The starting design is a 126-residue nanobody that lays its CDR3 loop across a helical face of its target, a type III secretion protein.

Target sequence: MQYNDTYPQMMACRQLAMEQNQKLFDQANALSRSAFQLLERPDLDSELFDQYLHLRGKAEALFREAIDHLGVLNEHFPAPSSLHENERSRNVQIAKEVA

Starting nanobody: QVQLQESGGGLVQAGGSLRLSCAASGRPISRYTMGWYRQAPGKEREFVATISRGGSTYYADSVKGRFTISRDNAKNTVYLQMNSLKPEDTAVYYCAASKVGVDEEIAGFEHFYDYWGQGTQVTVSS

The predicted pose of the binder on its target:
Amino acid sequence: MQYNDTYPQMMACRQLAMEQNQKLFDQANALSRSAFQLLERPDLDSELFDQYLHLRGKAEALFREAIDHLGVLNEHFPAPSSLHENERSRNVQIAKEVA
Amino acid sequence: QVQLQESGGGLVQAGGSLRLSCAASGRPISRYTMGWYRQAPGKEREFVATISRGGSTYYADSVKGRFTISRDNAKNTVYLQMNSLKPEDTAVYYCAASKVGVDEEIAGFEHFYDYWGQGTQVTVSS
Repeated sequence: MQYNDTYPQMMACRQLAMEQNQKLFDQANALSRSAFQLLERPDLDSELFDQYLHLRGKAEALFREAIDHLGVLNEHFPAPSSLHENERSRNVQIAKEVA
Repeated sequence: QVQLQESGGGLVQAGGSLRLSCAASGRPISRYTMGWYRQAPGKEREFVATISRGGSTYYADSVKGRFTISRDNAKNTVYLQMNSLKPEDTAVYYCAASKVGVDEEIAGFEHFYDYWGQGTQVTVSS
């Protein structure tokens, strides 16, 4: 690992990648919220339930993309081990709770 | 199962106007959220406008006040009226459709849309 002369550049790249990763999680959460709002409608019927399932599927796919992206960014831009472990565990926990 | 075909693209001078059409076939657009995206060379596809099944509209900040999305369910067509065009508006414009109702939070998410047209080129000369 080449930390000796490129470490500040790697940390800047990691920060940008983490910001992009958070955008993916934010979008997945928004899709999930919109899906659950369909279930709260007083006029809920089989058509609206089908829309819920469709939008839920899009949210799940985007959560999987966000989790995969997190793995790739940590492989290419490793974080300090203690912060990396805590942040990764928290993001995965959020994805499990929303899915 | 809905097929989308854009038209109305072309070359226009800066400050000019152009109207894009998106003709749909296979299914009535009354059941779909409809949107427009654009992609300039070397850039990612970006959100332009969306119109809900009930007629609510959402716009990217870069086009607010200049572009108007509308739908004509009887003609199975959605339109994008583009006024006060700038060279920055040069792109391939894509029509998109989603089976699901839209809200402002998700209107701009490319992942929200299920079906896409082939695109029409818009070129704005300075």

Every structure and binding effect described here is inferred by computation rather than measured. Residues are numbered sequentially along each chain, not by an antibody scheme.

The nanobody's Ile106 and Phe109 cover a hydrophobic patch around target Ala30 and Leu31, while its Lys99 and Val100 lean on target His54. Polar contacts surround them. The loop's Asp103 hydrogen-bonds to target Ser34, its Glu105 pairs with target Arg33, and its Asp114 and His111 backbone both engage target Lys58.

## Asp114 to Glu

With Asp114 changed to Glu, the predicted grip on the target is looser than before. Aspartate rests against target His54, hydrogen-bonds to it and forms a salt bridge with target Lys58. Glutamate keeps the charge but cannot be placed reliably, suggesting that its extra methylene spoils the fit.

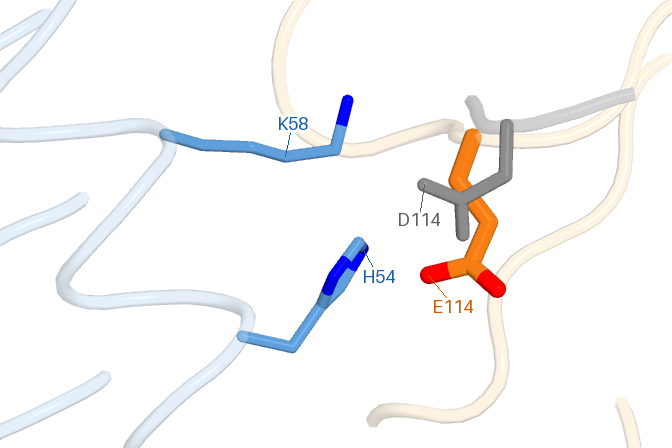
Asp114 to Glu beside target His54 and Lys58, with the old side chain gray, the new one orange and target residues blue. Throughout, dashed lines are the polar contacts of just the one model drawn; a bond that most other predictions lack is treated as absent in the text.

## Ile106 to Val

Mutating Ile106 to Val is predicted to benefit binding. The shorter valine still covers target Ala30, Leu31 and Ser34, giving up only Leu55. Meanwhile, Arg53 in CDR2 gains a salt bridge with target Glu47, so less bulk may let the nanobody settle differently. This becomes the working design.

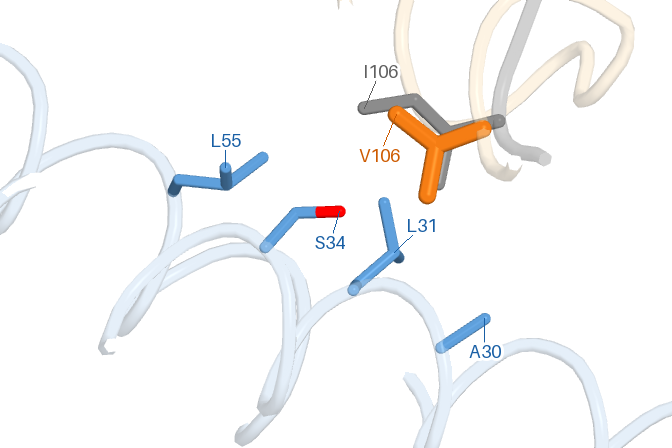
Ile106 to Val among target Ala30, Leu31, Ser34 and Leu55.

## His111 to Ser and Asp114 to Ser

Changing both His111 and Asp114 to Ser seems to hurt modelled binding badly. His111 lies against target Leu62 and hydrogen-bonds through its backbone to target Lys58, which Asp114 also holds. Small, neutral serines plausibly sacrifice packing and charge pairing, though their placement is uncertain and their effects cannot be separated.

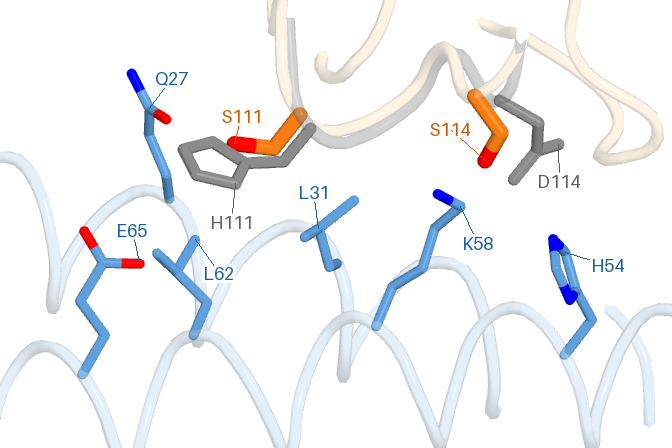
His111 to Ser and Asp114 to Ser, overlaid on the working design's pose near target His54, Lys58 and Leu62.

## Phe112 to Trp

The Phe112 to Trp variant is expected to bind far less strongly. Phenylalanine only grazes target Leu55 and Lys58, but light contact need not mean spare room. The larger indole finds no dependable position and may crowd the loop.

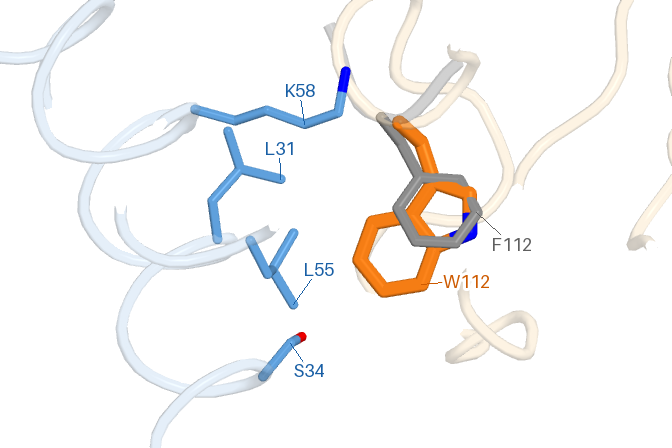
Phe112 to Trp with target Leu31, Ser34, Leu55 and Lys58.

## Val100 to Thr

If Val100 becomes Thr, the working design remains the better predicted binder. Valine sits against target Leu55, whereas threonine meets target Gln51. Swapping a methyl for a hydroxyl probably costs useful hydrophobic contact, even though the nanobody's Phe112 now reaches target Leu31.

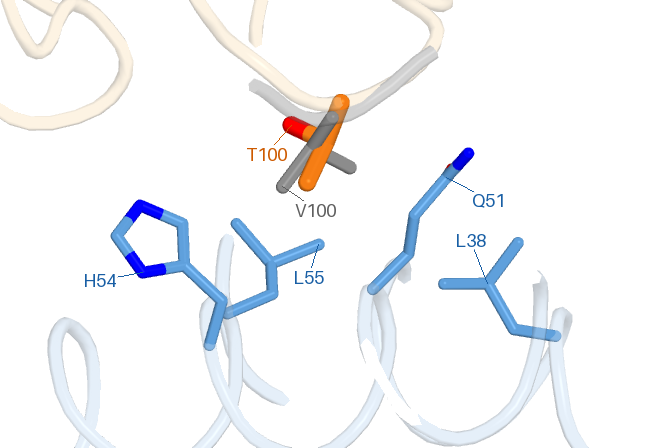
Val100 to Thr with target Leu38, Gln51, His54 and Leu55.

## Asp114 to Thr

The Asp114 to Thr variant has a far looser computed grip. Threonine is neutral and branched, so it cannot reproduce the salt bridge to target Lys58 and may sit awkwardly against target His54. Its own contacts are unresolved.

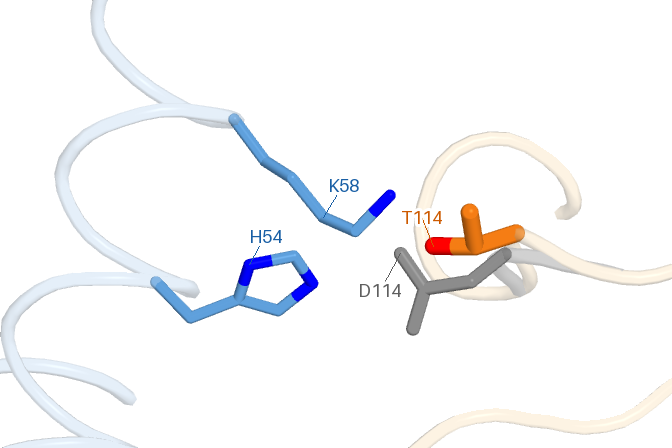
Asp114 to Thr, overlaid on the working design's pose beside target His54 and Lys58.

## Gly101 to Met and Tyr113 to Lys

For predicted binding, Gly101 to Met together with Tyr113 to Lys is very harmful. The glycine backbone hydrogen-bonds to target Gln51, and the tyrosine brushes target Lys58. Neither replacement can be located with confidence. Methionine may restrict the backbone, or lysine may repel the target's positive charge.

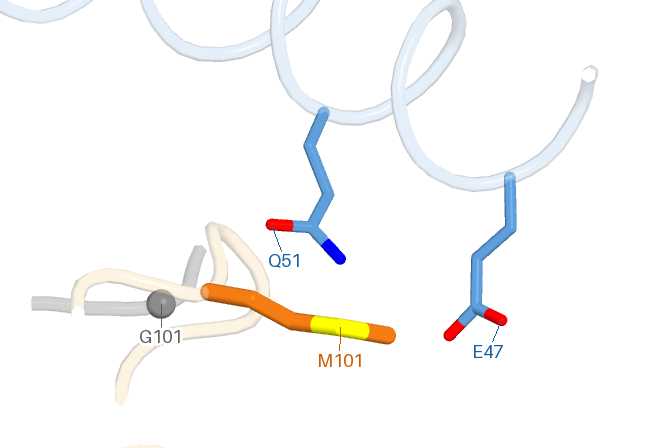
Gly101 to Met, overlaid on the working design's pose near target Glu47 and Gln51.

## Val100 to Tyr and Phe112 to Tyr

Changing Val100 and Phe112 both to Tyr appears to hurt greatly in the prediction. The valine rests on target Leu55, and the phenylalanine skims it. The variant's arrangement is unclear, but added bulk and hydroxyl groups may suit that leucine poorly. Either mutation could be responsible.

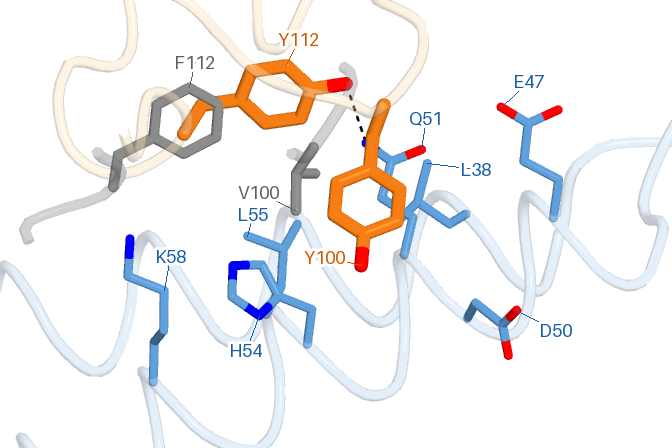
Val100 to Tyr and Phe112 to Tyr near target Gln51, His54, Leu55 and Lys58.

## Glu105 to Asp

The Glu105 to Asp variant is predicted to bind less strongly. Glutamate lies over target Ala30 and forms a salt bridge with target Arg33. Aspartate, whose position is uncertain, carries the same charge but may be too short to do both.

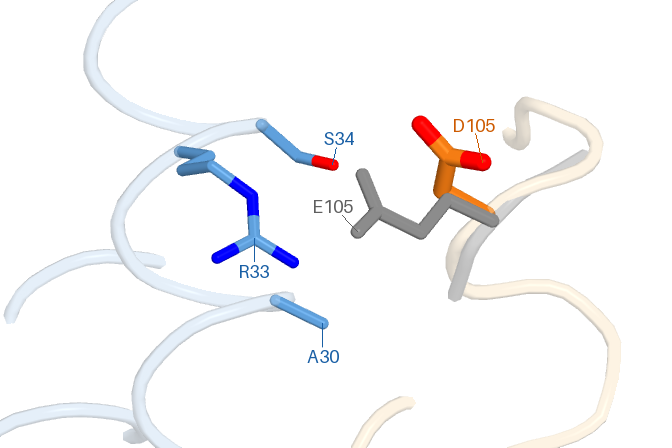
Glu105 to Asp with target Ala30, Arg33 and Ser34.

## Arg53 to Leu

If Arg53 becomes Leu, the working design is by far the better predicted binder. Leucine cannot replace arginine's salt bridge to target Glu47, and no trustworthy placement emerges. A greasy side chain probably fits poorly beside this polar part of the target.

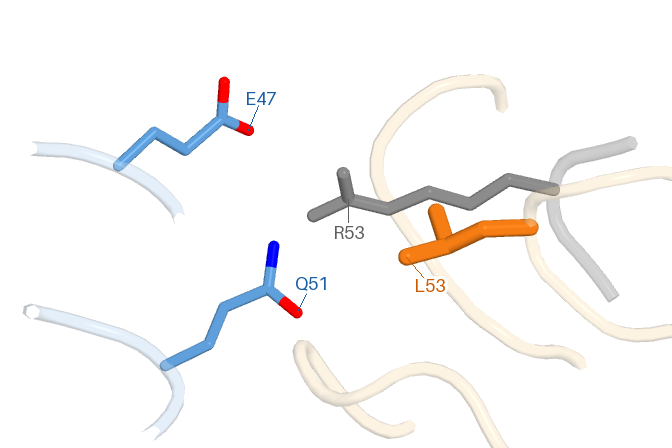
Arg53 to Leu, overlaid on the working design's pose near target Glu47 and Gln51.

## Tyr113 to Phe

Changing Tyr113 to Phe loosens the modelled grip. The mutation removes only a hydroxyl, and both rings make just glancing contact with target Lys58. The contacts do not explain the loss.

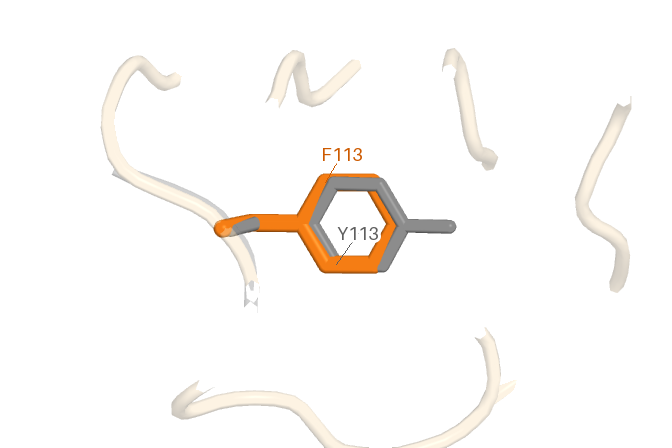
Tyr113 to Phe, with no target residue near enough to draw.

## Val106 to Leu and Phe112 to Leu

Mutating both Val106 and Phe112 to Leu is computed to be very harmful. Valine fits against target Ala30, Leu31 and Ser34, while phenylalanine lightly meets target Leu55 and Lys58. Neither leucine has a well-defined position. Extra length at 106, the lost ring at 112, or both could disturb the loop.

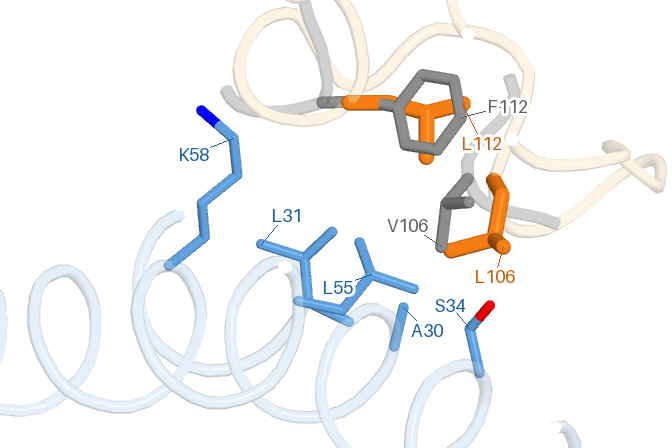
Val106 to Leu and Phe112 to Leu with target Ala30, Leu31, Ser34, Leu55 and Lys58.

## Asp114 to Glu alongside Val106

Asp114 to Glu, now made in the design carrying Val106, seems to hurt predicted binding severely. Again, no clear arrangement replaces aspartate's bonds to target His54 and Lys58. Taken with the threonine variant, this suggests that both charge and length matter here.

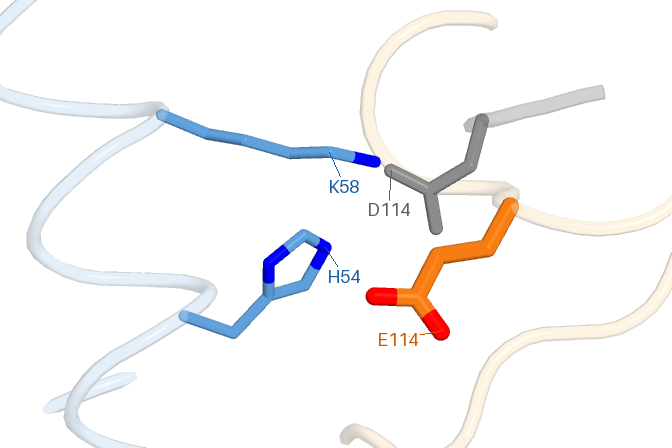
Asp114 to Glu beside target His54 and Lys58.

## Phe109 to Leu

The Phe109 to Leu variant is expected to bind more strongly. In the working design, the ring contacts target Gln27 and Ala30. Leucine keeps the first and trades the second for target Leu31, while the nanobody's Val106 also leaves target Ala30. A smaller aliphatic group may nest better against this helix. Leu109 joins Val106 in the working design.

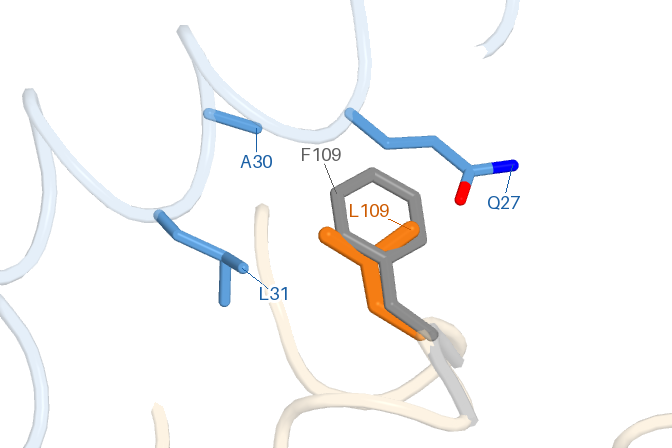
Phe109 to Leu with target Gln27, Ala30 and Leu31.

## Arg53 to Lys and Leu109 to Val

If Arg53 becomes Lys and Leu109 becomes Val, the working design is outperformed in predicted binding. Lysine gives up the salt bridge to target Glu47 and merely brushes target Gln51, while valine keeps leucine's contacts with target Gln27 and Leu31.

Elsewhere, framework Glu44 gains a salt bridge with target Lys23, and the nanobody's Val106 regains target Ala30 as its Glu105 leaves it. The nanobody may be shifting into a better seat, but neither mutation can take sole credit. Both are carried forward.

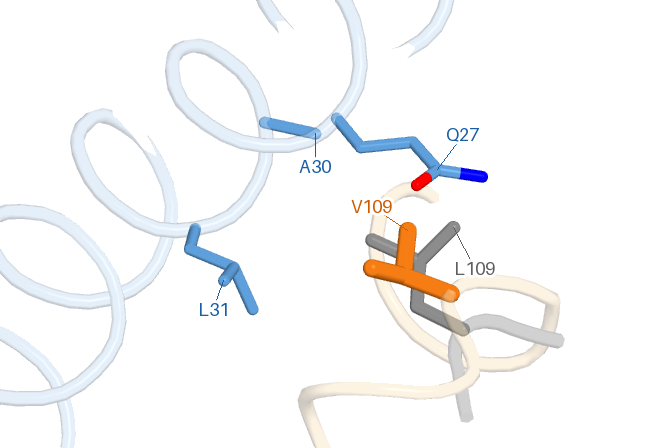
Leu109 to Val with target Gln27, Ala30 and Leu31.

## Glu105 to Gln

The Glu105 to Gln variant's predicted grip is about as tight as before. A hydrogen bond to target Arg33 replaces glutamate's salt bridge and packing there, and the nanobody's Val100 loses contact with target Leu55. Given the aspartate result, reach may matter more than charge. The working design keeps Glu105.

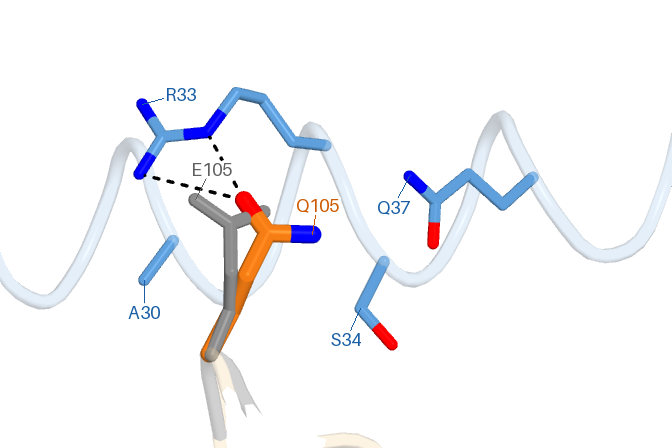
Glu105 to Gln with target Ala30, Arg33, Ser34 and Gln37.

## Lys53 to His and Phe112 to Pro

For modelled binding, Lys53 to His combined with Phe112 to Pro is very harmful. The lysine hardly reaches target Gln51, but the phenylalanine now packs against target Leu31 and Leu55. Proline removes that aromatic surface and constrains the backbone, a plausible cause. However, neither new residue is reliably placed, and histidine may contribute.

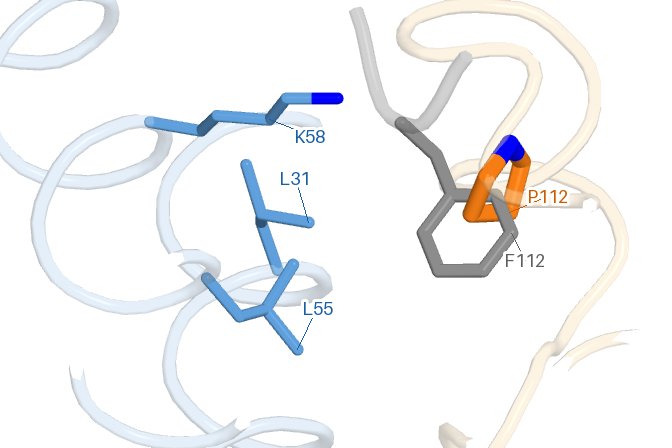
Phe112 to Pro with target Leu31, Leu55 and Lys58.

## The final design and what the target favors

The best design overall carries Arg53 to Lys, Ile106 to Val and Phe109 to Val. It is predicted to bind far better than the start, and its interface is modelled with confidence.

Final sequence: QVQLQESGGGLVQAGGSLRLSCAASGRPISRYTMGWYRQAPGKEREFVATISKGGSTYYADSVKGRFTISRDNAKNTVYLQMNSLKPEDTAVYYCAASKVGVDEEVAGVEHFYDYWGQGTQVTVSS

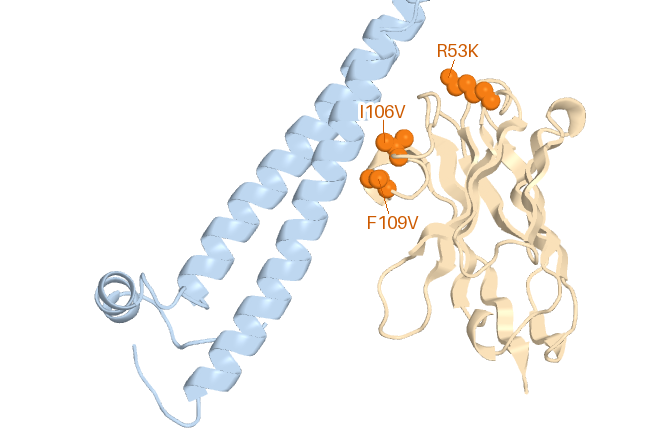
The whole final complex, with the target pale blue, the nanobody pale orange and side chains that differ from the start as orange spheres.

The predictions favor a CDR3 with a compact hydrophobic center. Valines at 106 and 109 cover the helix around target Leu31, Val100 meets target Gln51, His54 and Leu55, and Phe112 spans the two target leucines.

Around that center, they favor polar groups of suitable length: aspartate at 114 for target His54 and Lys58, and glutamate or glutamine at 105 for target Arg33. The nanobody's Gly101 and His111 supply backbone hydrogen bonds, its Asp103 bonds to target Ser34, and its Glu44 pairs with target Lys23, though no variant isolates these roles. Arginine or lysine is the supported choice at nanobody position 53.

The predictions argue against lengthening or neutralizing the nanobody's Asp114, shortening Glu105, making Val100 polar, putting leucine at 53 or removing the hydroxyl of Tyr113. They also favor leaving Phe112 alone: every variant replacing it fares far worse, although only tryptophan is tested on its own.